The target is an archaeal nucleotide-binding universal stress protein of the UspA family: MDVLVAVDGSENCERAIRAAAEFSDRYDAALHVVHVSDSETTATERVIAHAERVLAAVDSDADVELDVIEMTLPTDREVAKELLDLVEHEGFDHVFMGHHGAGVVERAILGSAAEGVVRNATVPVTVVP

Our starting minibinder has 63 residues: NLPYDTSNPIFAKIPLLPDSDSYLYGGIYPDKDDPNKLYFVDEDGNVYELPPEYTDFYAKLFR

Folding the sequences together gives this model.
Amino acid sequence: MDVLVAVDGSENCERAIRAAAEFSDRYDAALHVVHVSDSETTATERVIAHAERVLAAVDSDADVELDVIEMTLPTDREVAKELLDLVEHEGFDHVFMGHHGAGVVERAILGSAAEGVVRNATVPVTVVP
Amino acid sequence: NLPYDTSNPIFAKIPLLPDSDSYLYGGIYPDKDDPNKLYFVDEDGNVYELPPEYTDFYAKLFR
């Protein structure tokens, strides 16, 4: 079993990482952590470092992978499509995401990227508040 | 008045229907009075009580 968690450096992504790690431990699954971005910049490095700190805090040895898409400032729909393509291509069995991406602070609002993934995925998805 | 708290849902696509190969999309909500009791509400407003095998994991996420 292979579990995917998408990370973006937000507070919601911390809880999503913890939930995905708990699920993976409970069901003896391999945890895969990915960040989708248009570039390999200092901002991207901060997102990766943040996810690595959260993984260390839960004693996970998962690596954080950067998935660079060849378009500038991708929309939430384009991020969702890339994640769905990863699920179909890599064969993940469950997807975890935060409720919303960077720049959205309301916990009860489902972000466009998370909504796109959960509505269109062919595998189970959990969106963590 | 609903029996569940709508303030902080977990949105999920999960297999709730027996004998179905498909997943339901909806919100998972805790009971207002019992934090170990969870409801799944689909897009049509149908309410399901979450089975015990799902409840253990998802209940932990509300804590």

The site on the target spans a strand (Val125 to Val127), nearby loops, a helix carrying Val118 and Arg119, and another presenting Ala19, Glu22, Phe23 and Arg26. Every structure here is modelled, so every binding effect is predicted rather than measured. Mutations are always in the binder.

## Variant 1

We try tryptophan in place of both Ile10 (touching target Pro129) and Tyr25 (target Val118, Arg119), and methionine in place of Phe57 (target Phe23 and neighbours). Which binds more strongly, variant or start?

The start, by a wide predicted margin. The variant finds no reliable pose, so contacts cannot identify a culprit.

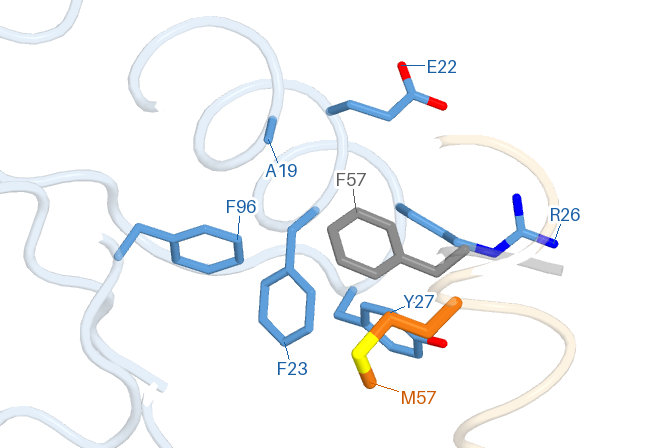
Methionine in place of Phe57 near target Phe23 and Phe96, with the old side chain gray, the new orange and the target blue. The close-ups each come from a single predicted structure, whose polar contacts are dashed; the discussion ignores those that don't recur across predictions.

## Variant 2

Take valine in place of Ala12, which grazes the target, and leucine in place of Tyr23, against target Thr122, Val123 and Pro124. Is binding less or more avid?

More avid, by prediction; this becomes the best design so far. Leu23 keeps those contacts and Val12 meets target Thr126, though binder Lys13 loses a hydrogen bond to target Val118. Valine's preference for strands may help.

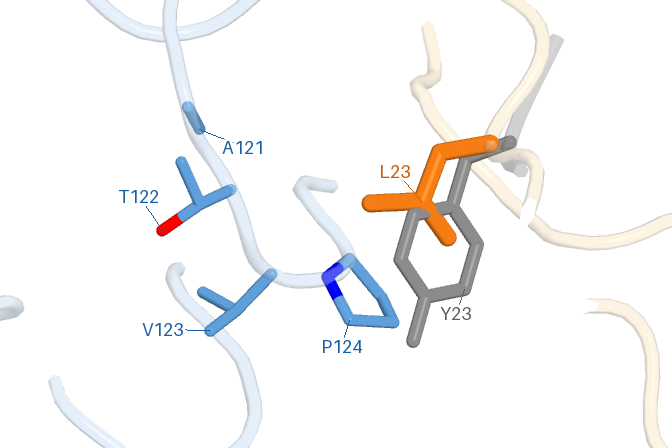
Leucine in place of Tyr23, beside target Thr122 to Pro124.

## Variant 3

Consider valine in place of Ile10 (touching target Pro129), methionine in place of Phe57 (target Ala19, Glu22, Phe23, Arg26, Phe96) and asparagine in place of Lys60 (salt-bridged to target Glu22). Would the hold loosen?

Yes, the modelled hold loosens. Val10 keeps its contact, but Met57 reaches only target Phe23 and Tyr27, and the salt bridge becomes a hydrogen bond. Either loss could matter.

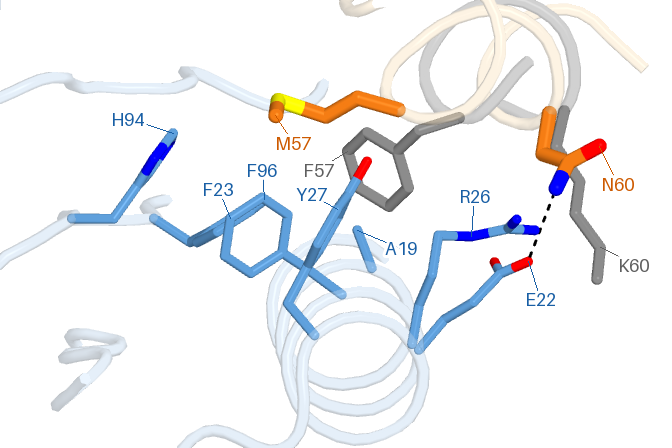
Methionine and asparagine in place of Phe57 and Lys60, near target Glu22 and Phe23.

## Variant 4

Arginine in place of Ser7, which has no lasting contact, and glutamate in place of Leu23, on the target's Thr122 loop, would impair recognition. True?

True, predicted recognition suffers. Glu23 touches only target Pro124; a charge probably suits this largely nonpolar patch poorly.

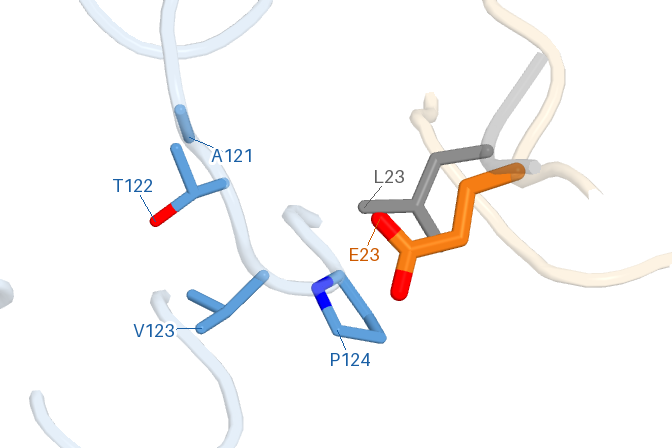
Glutamate in place of Leu23, beside target Thr122 to Pro124.

## Variant 5

Next come asparagine in place of Tyr25 (touching target Val118, Arg119), leucine in place of Phe57 (the target's Phe23 patch) and glutamate in place of Tyr58 (hydrogen-bonded to target Thr126). Better or worse?

Far worse, by prediction, with no dependable pose. Removing three rings plausibly strips away too much packing surface.

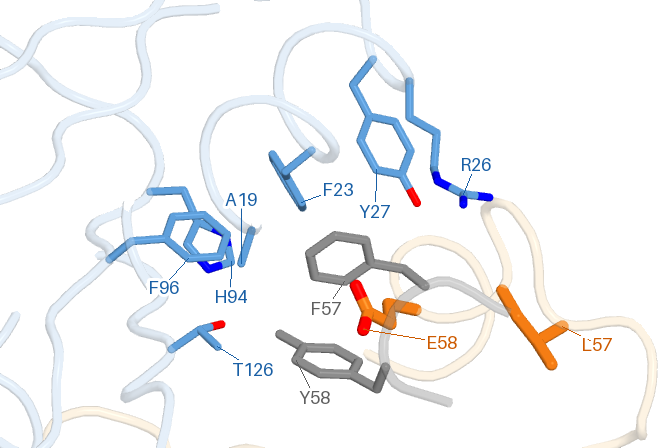
Leucine and glutamate in place of Phe57 and Tyr58, overlaid on the earlier pose near target Phe23 and Thr126.

## Variant 6

Binder Lys13 hydrogen-bonds to the target backbone at Arg119, Ala121 and Val125. With phenylalanine in its place, and glutamine in place of both Asp56 and Lys60 (salt-bridged to target Arg26 and Glu22, respectively), does the binder attach better?

No, computed attachment is far poorer and the pose uncertain. Phenylalanine's side chain cannot donate hydrogen bonds and glutamine is uncharged, so lost polar anchoring is a likely cause.

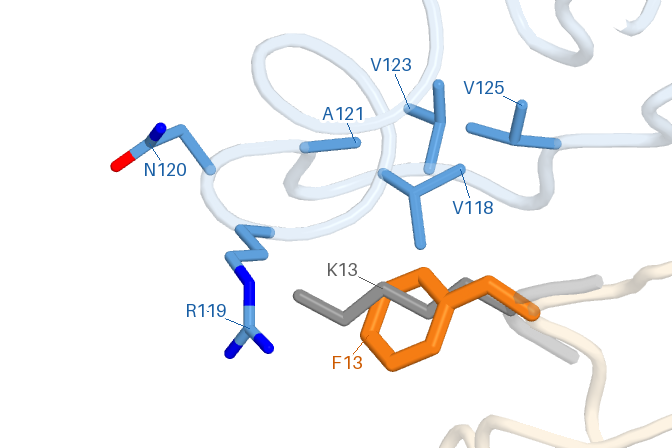
Phenylalanine in place of Lys13, near target Arg119 and Ala121.

## Variant 7

Now take asparagine in place of that backbone-binding Lys13, and histidine in place of Tyr58, on target Thr126. Which binds more strongly, this or the best design so far?

The best design so far is predicted to be much stronger. The variant cannot be placed reliably; its shorter side chains may miss their partners.

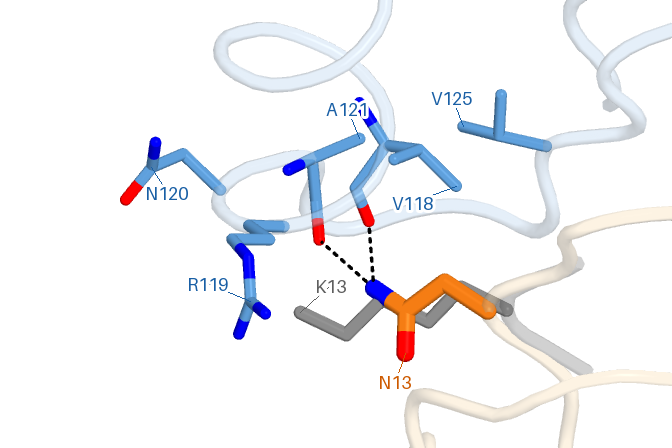
Asparagine in place of Lys13, near target Arg119 and Ala121.

## Variant 8

We put glutamine in place of Glu43 (salt-bridged to target Arg119), leucine in place of Phe57 (the target's Phe23 patch) and tyrosine in place of Leu61 (touching target Ala19). Does it bind less or more avidly?

Less avidly, as modelled. Tyr61 adds target Val128, but Gln43 makes only a hydrogen bond and Leu57 retains only target Phe23. The losses apparently outweigh the gain.

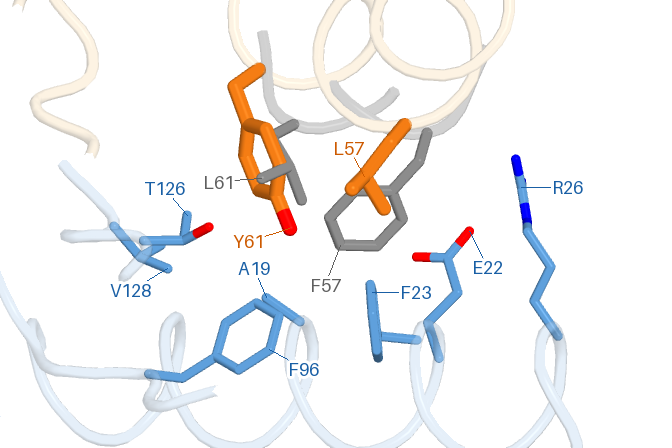
Leucine and tyrosine in place of Phe57 and Leu61, near target Ala19, Phe23 and Val128.

## Variant 9

Try tyrosine in place of Phe11 (touching target His99, Leu110, Val127), with lysine in place of Ser22 and arginine in place of Lys37, neither in steady contact. Would you expect a looser hold?

No, the predicted hold tightens, and we keep all three. Tyr11 preserves the packing and the backbone hydrogen bond to target Val127, while the others stay unengaged. Contacts leave this gain unexplained.

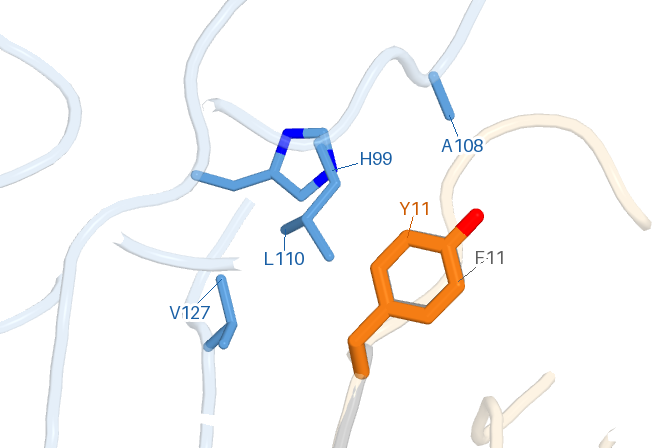
Tyrosine in place of Phe11, near target His99, Leu110 and Val127.

## Variant 10

Leucine in place of Tyr25 (touching target Val118, Arg119) and lysine in place of Leu61 (target Ala19) would impair recognition. True?

True, in the prediction, although both keep their partners and Lys61 adds a salt bridge to target Glu22. Perhaps leucine covers less surface than the ring, or lysine's charge sits poorly beside target Ala19.

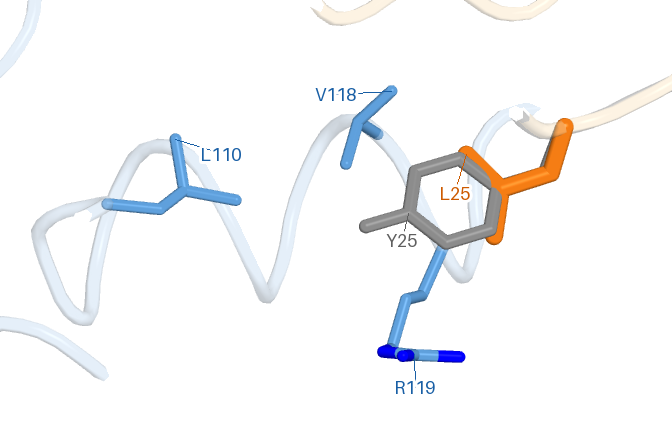
Leucine in place of Tyr25, near target Val118 and Arg119.

## Variant 11

Consider alanine in place of Gly27, glutamine in place of Pro30 and leucine in place of Phe40, all strand positions without steady target contact. Better or worse?

Better, as computed, and all three carry forward. None engages the target, so they may act through the binder's fold: glycine and proline often suit strands poorly. Elsewhere, binder Leu61 trades target Ala19 for a backbone hydrogen bond to target Arg15, and binder Asn8 leaves target Pro129.

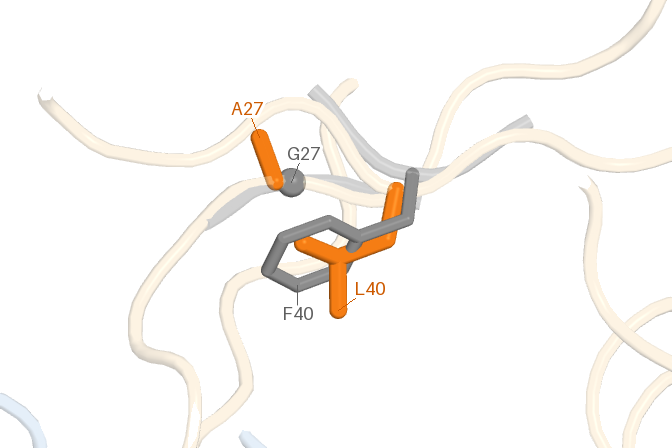
Alanine and leucine in place of Gly27 and Phe40, with no target residue near enough to draw.

## Variant 12

We put valine in place of Ile10 (touching target Pro129), and threonine in place of both Tyr11 (target His99, Leu110, Val127) and Val12 (target Thr126). Does the binder attach better?

No, predicted attachment is far worse, and no trustworthy pose emerges. This smaller, more polar strand face probably buries too little nonpolar surface.

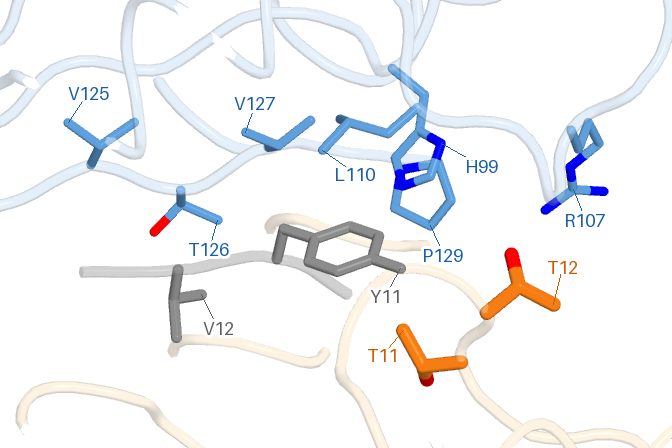
Threonine in place of Tyr11 and Val12, overlaid on the earlier pose near target Leu110, Thr126 and Val127.

## Variant 13

Take isoleucine in place of both Tyr11 (the target's His99 patch) and Val12 (target Thr126), and tryptophan in place of Tyr25 (target Val118, Arg119). Which is stronger, this or the best design so far?

The best design so far, by prediction. Ile12 and Trp25 keep their partners, while Ile11 exchanges target His99 for target Val118. A ring may fit position 11 better, though the added bulk elsewhere could also hurt.

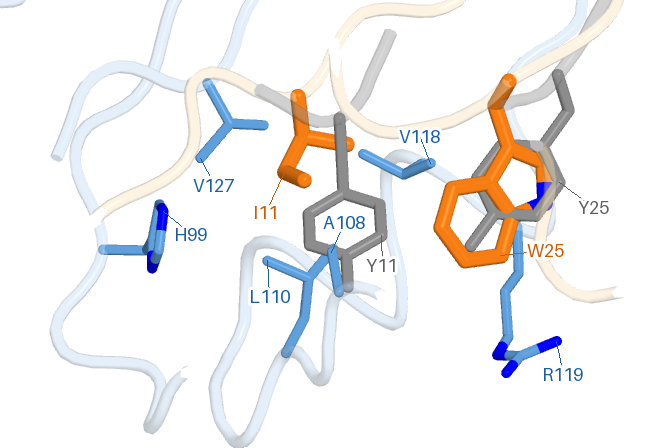
Isoleucine and tryptophan in place of Tyr11 and Tyr25, near target His99, Leu110 and Val118.

## Variant 14

Next are tryptophan in place of Phe57 (the target's Phe23 patch), asparagine in place of Tyr58 (target Thr126) and arginine in place of Lys60 (target Glu22). Less avid or more?

Far less avid, as modelled. Arg60 keeps the salt bridge, but Trp57 exchanges target Ala19 and Glu22 for target Tyr27, and Asn58 loses steady contact. Both aromatic replacements may unseat the binder's helix.

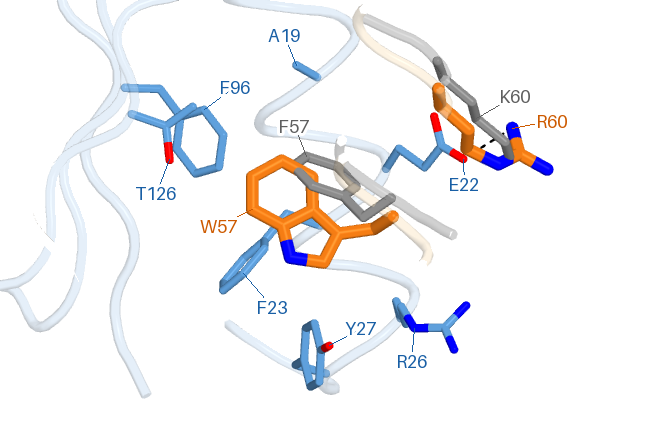
Tryptophan and arginine in place of Phe57 and Lys60, near target Glu22, Phe23 and Tyr27.

## Variant 15

Would valine in place of both Tyr11 (the target's His99 patch) and Phe57 (its Phe23 patch), with tyrosine in place of Val12 (target Thr126), loosen the hold?

Yes, the computed hold loosens greatly, leaving no credible pose. Valine is probably too small to replace either ring, and Tyr12 may crowd the strand.

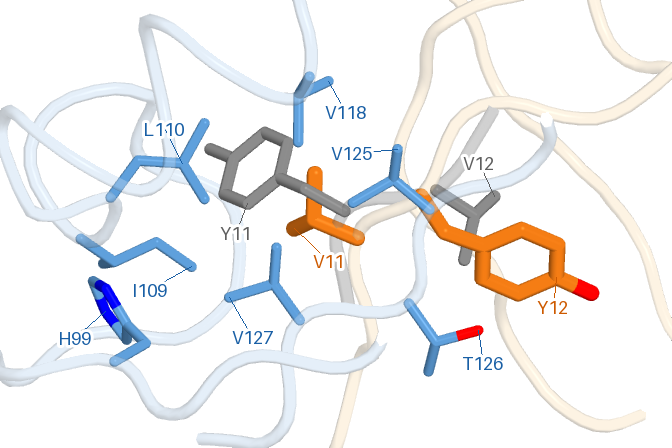
Valine and tyrosine in place of Tyr11 and Val12, near target Leu110, Thr126 and Val127.

## Variant 16

Glutamine in place of Glu43 (paired with target Arg119), histidine in place of Phe57 (the target's Phe23 patch) and aspartate in place of Leu61 (backbone-bonded to target Arg15) would impair recognition. True?

True, predicted recognition falls sharply and the pose is unresolved. A salt bridge is no longer possible at 43, histidine may be too polar, and Asp61 may repel target Glu22.

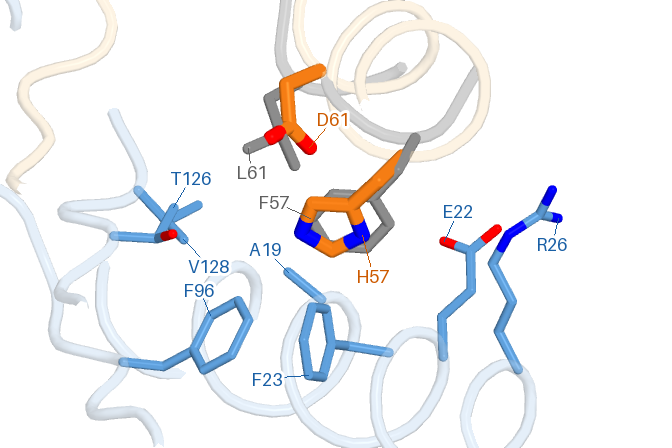
Histidine and aspartate in place of Phe57 and Leu61, near target Ala19, Glu22 and Phe23.

## Variant 17

Does asparagine in place of both Val12 (touching target Thr126) and Lys13 (bonded to the target backbone) leave binding better or worse?

Much worse, by prediction, with no convincing placement. Asparagine tends to disfavor strands and lacks lysine's reach, which may disrupt the pairing.

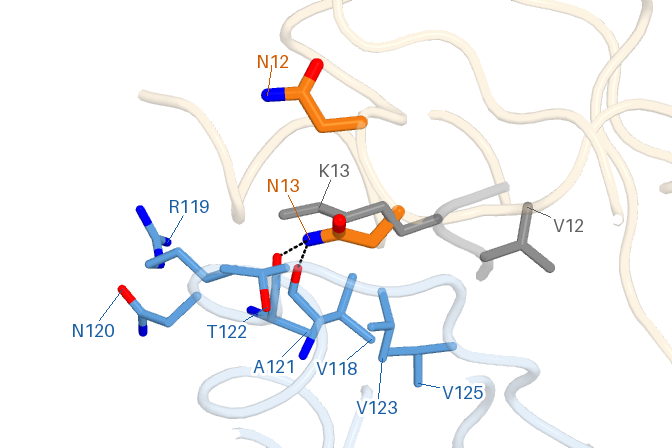
Asparagine in place of Val12 and Lys13, near target Arg119, Ala121 and Val125.

## Variant 18

With glutamate in place of Pro9 (grazing target His99, Ala108, Pro129) and isoleucine in place of Leu23 (now touching target Val123, Pro124), does the binder attach better?

No, it is predicted to attach less well. Glu9 only brushes target Pro129, and Ile23 trades target Pro124 for target Thr122. Lost proline rigidity or altered branching could be responsible.

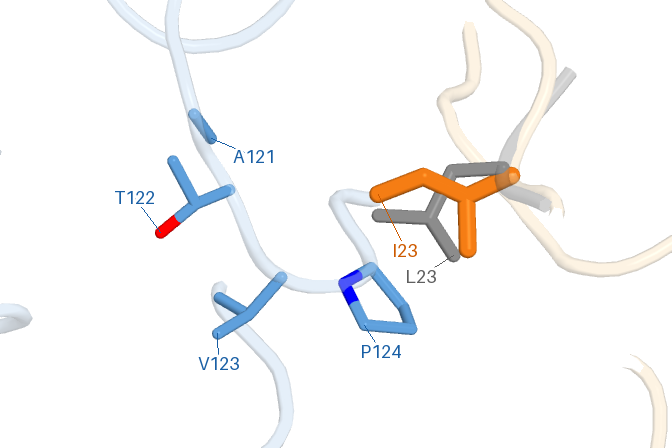
Isoleucine in place of Leu23, beside target Thr122 to Pro124.

## What the predictions favor

The best design overall is variant 11, which includes the mutations of variants 2 and 9 and is predicted to bind far better than the start: NLPYDTSNPIYVKIPLLPDSDKLLYGAIYQDKDDPNRLYLVDEDGNVYELPPEYTDFYAKLFR

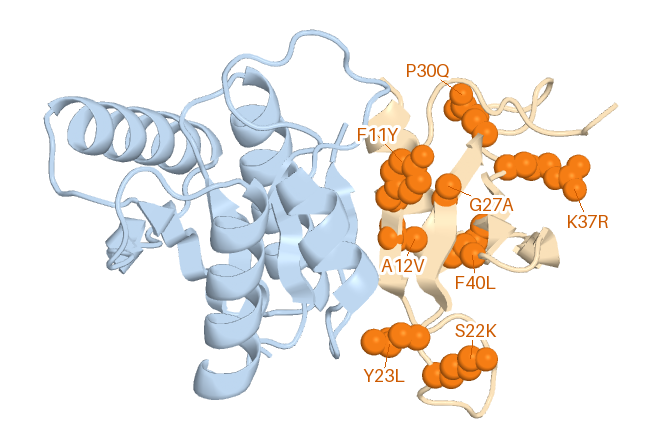
The final complex, target pale blue and binder pale orange, with side chains that differ from the start as orange spheres.

So what does this target want? Mutations always came in groups, so individual preferences are inferences. The predictions favor a binder strand paired with target Val125 and Val127, carrying isoleucine at 10, an aromatic ring at 11, valine at 12, and lysine at 13 to reach the target backbone. Alongside, they favor binder Leu23 on the target's Pro124 loop, with binder Tyr25 and Glu43 meeting target Arg119.

On the binder's helix, they favor Phe57 against target Phe23 and Phe96, binder Tyr58 on target Thr126, and binder Asp56 and Lys60 opposite target Arg26 and Glu22. Positions outside the interface deserve attention too, since changing them alone improves predicted binding here.

They disfavor shrinking the interface's aromatic residues, neutralizing its salt bridges and placing charge at binder position 23 or 61. Every variant that replaces binder Lys13 or Phe57 is predicted to bind worse.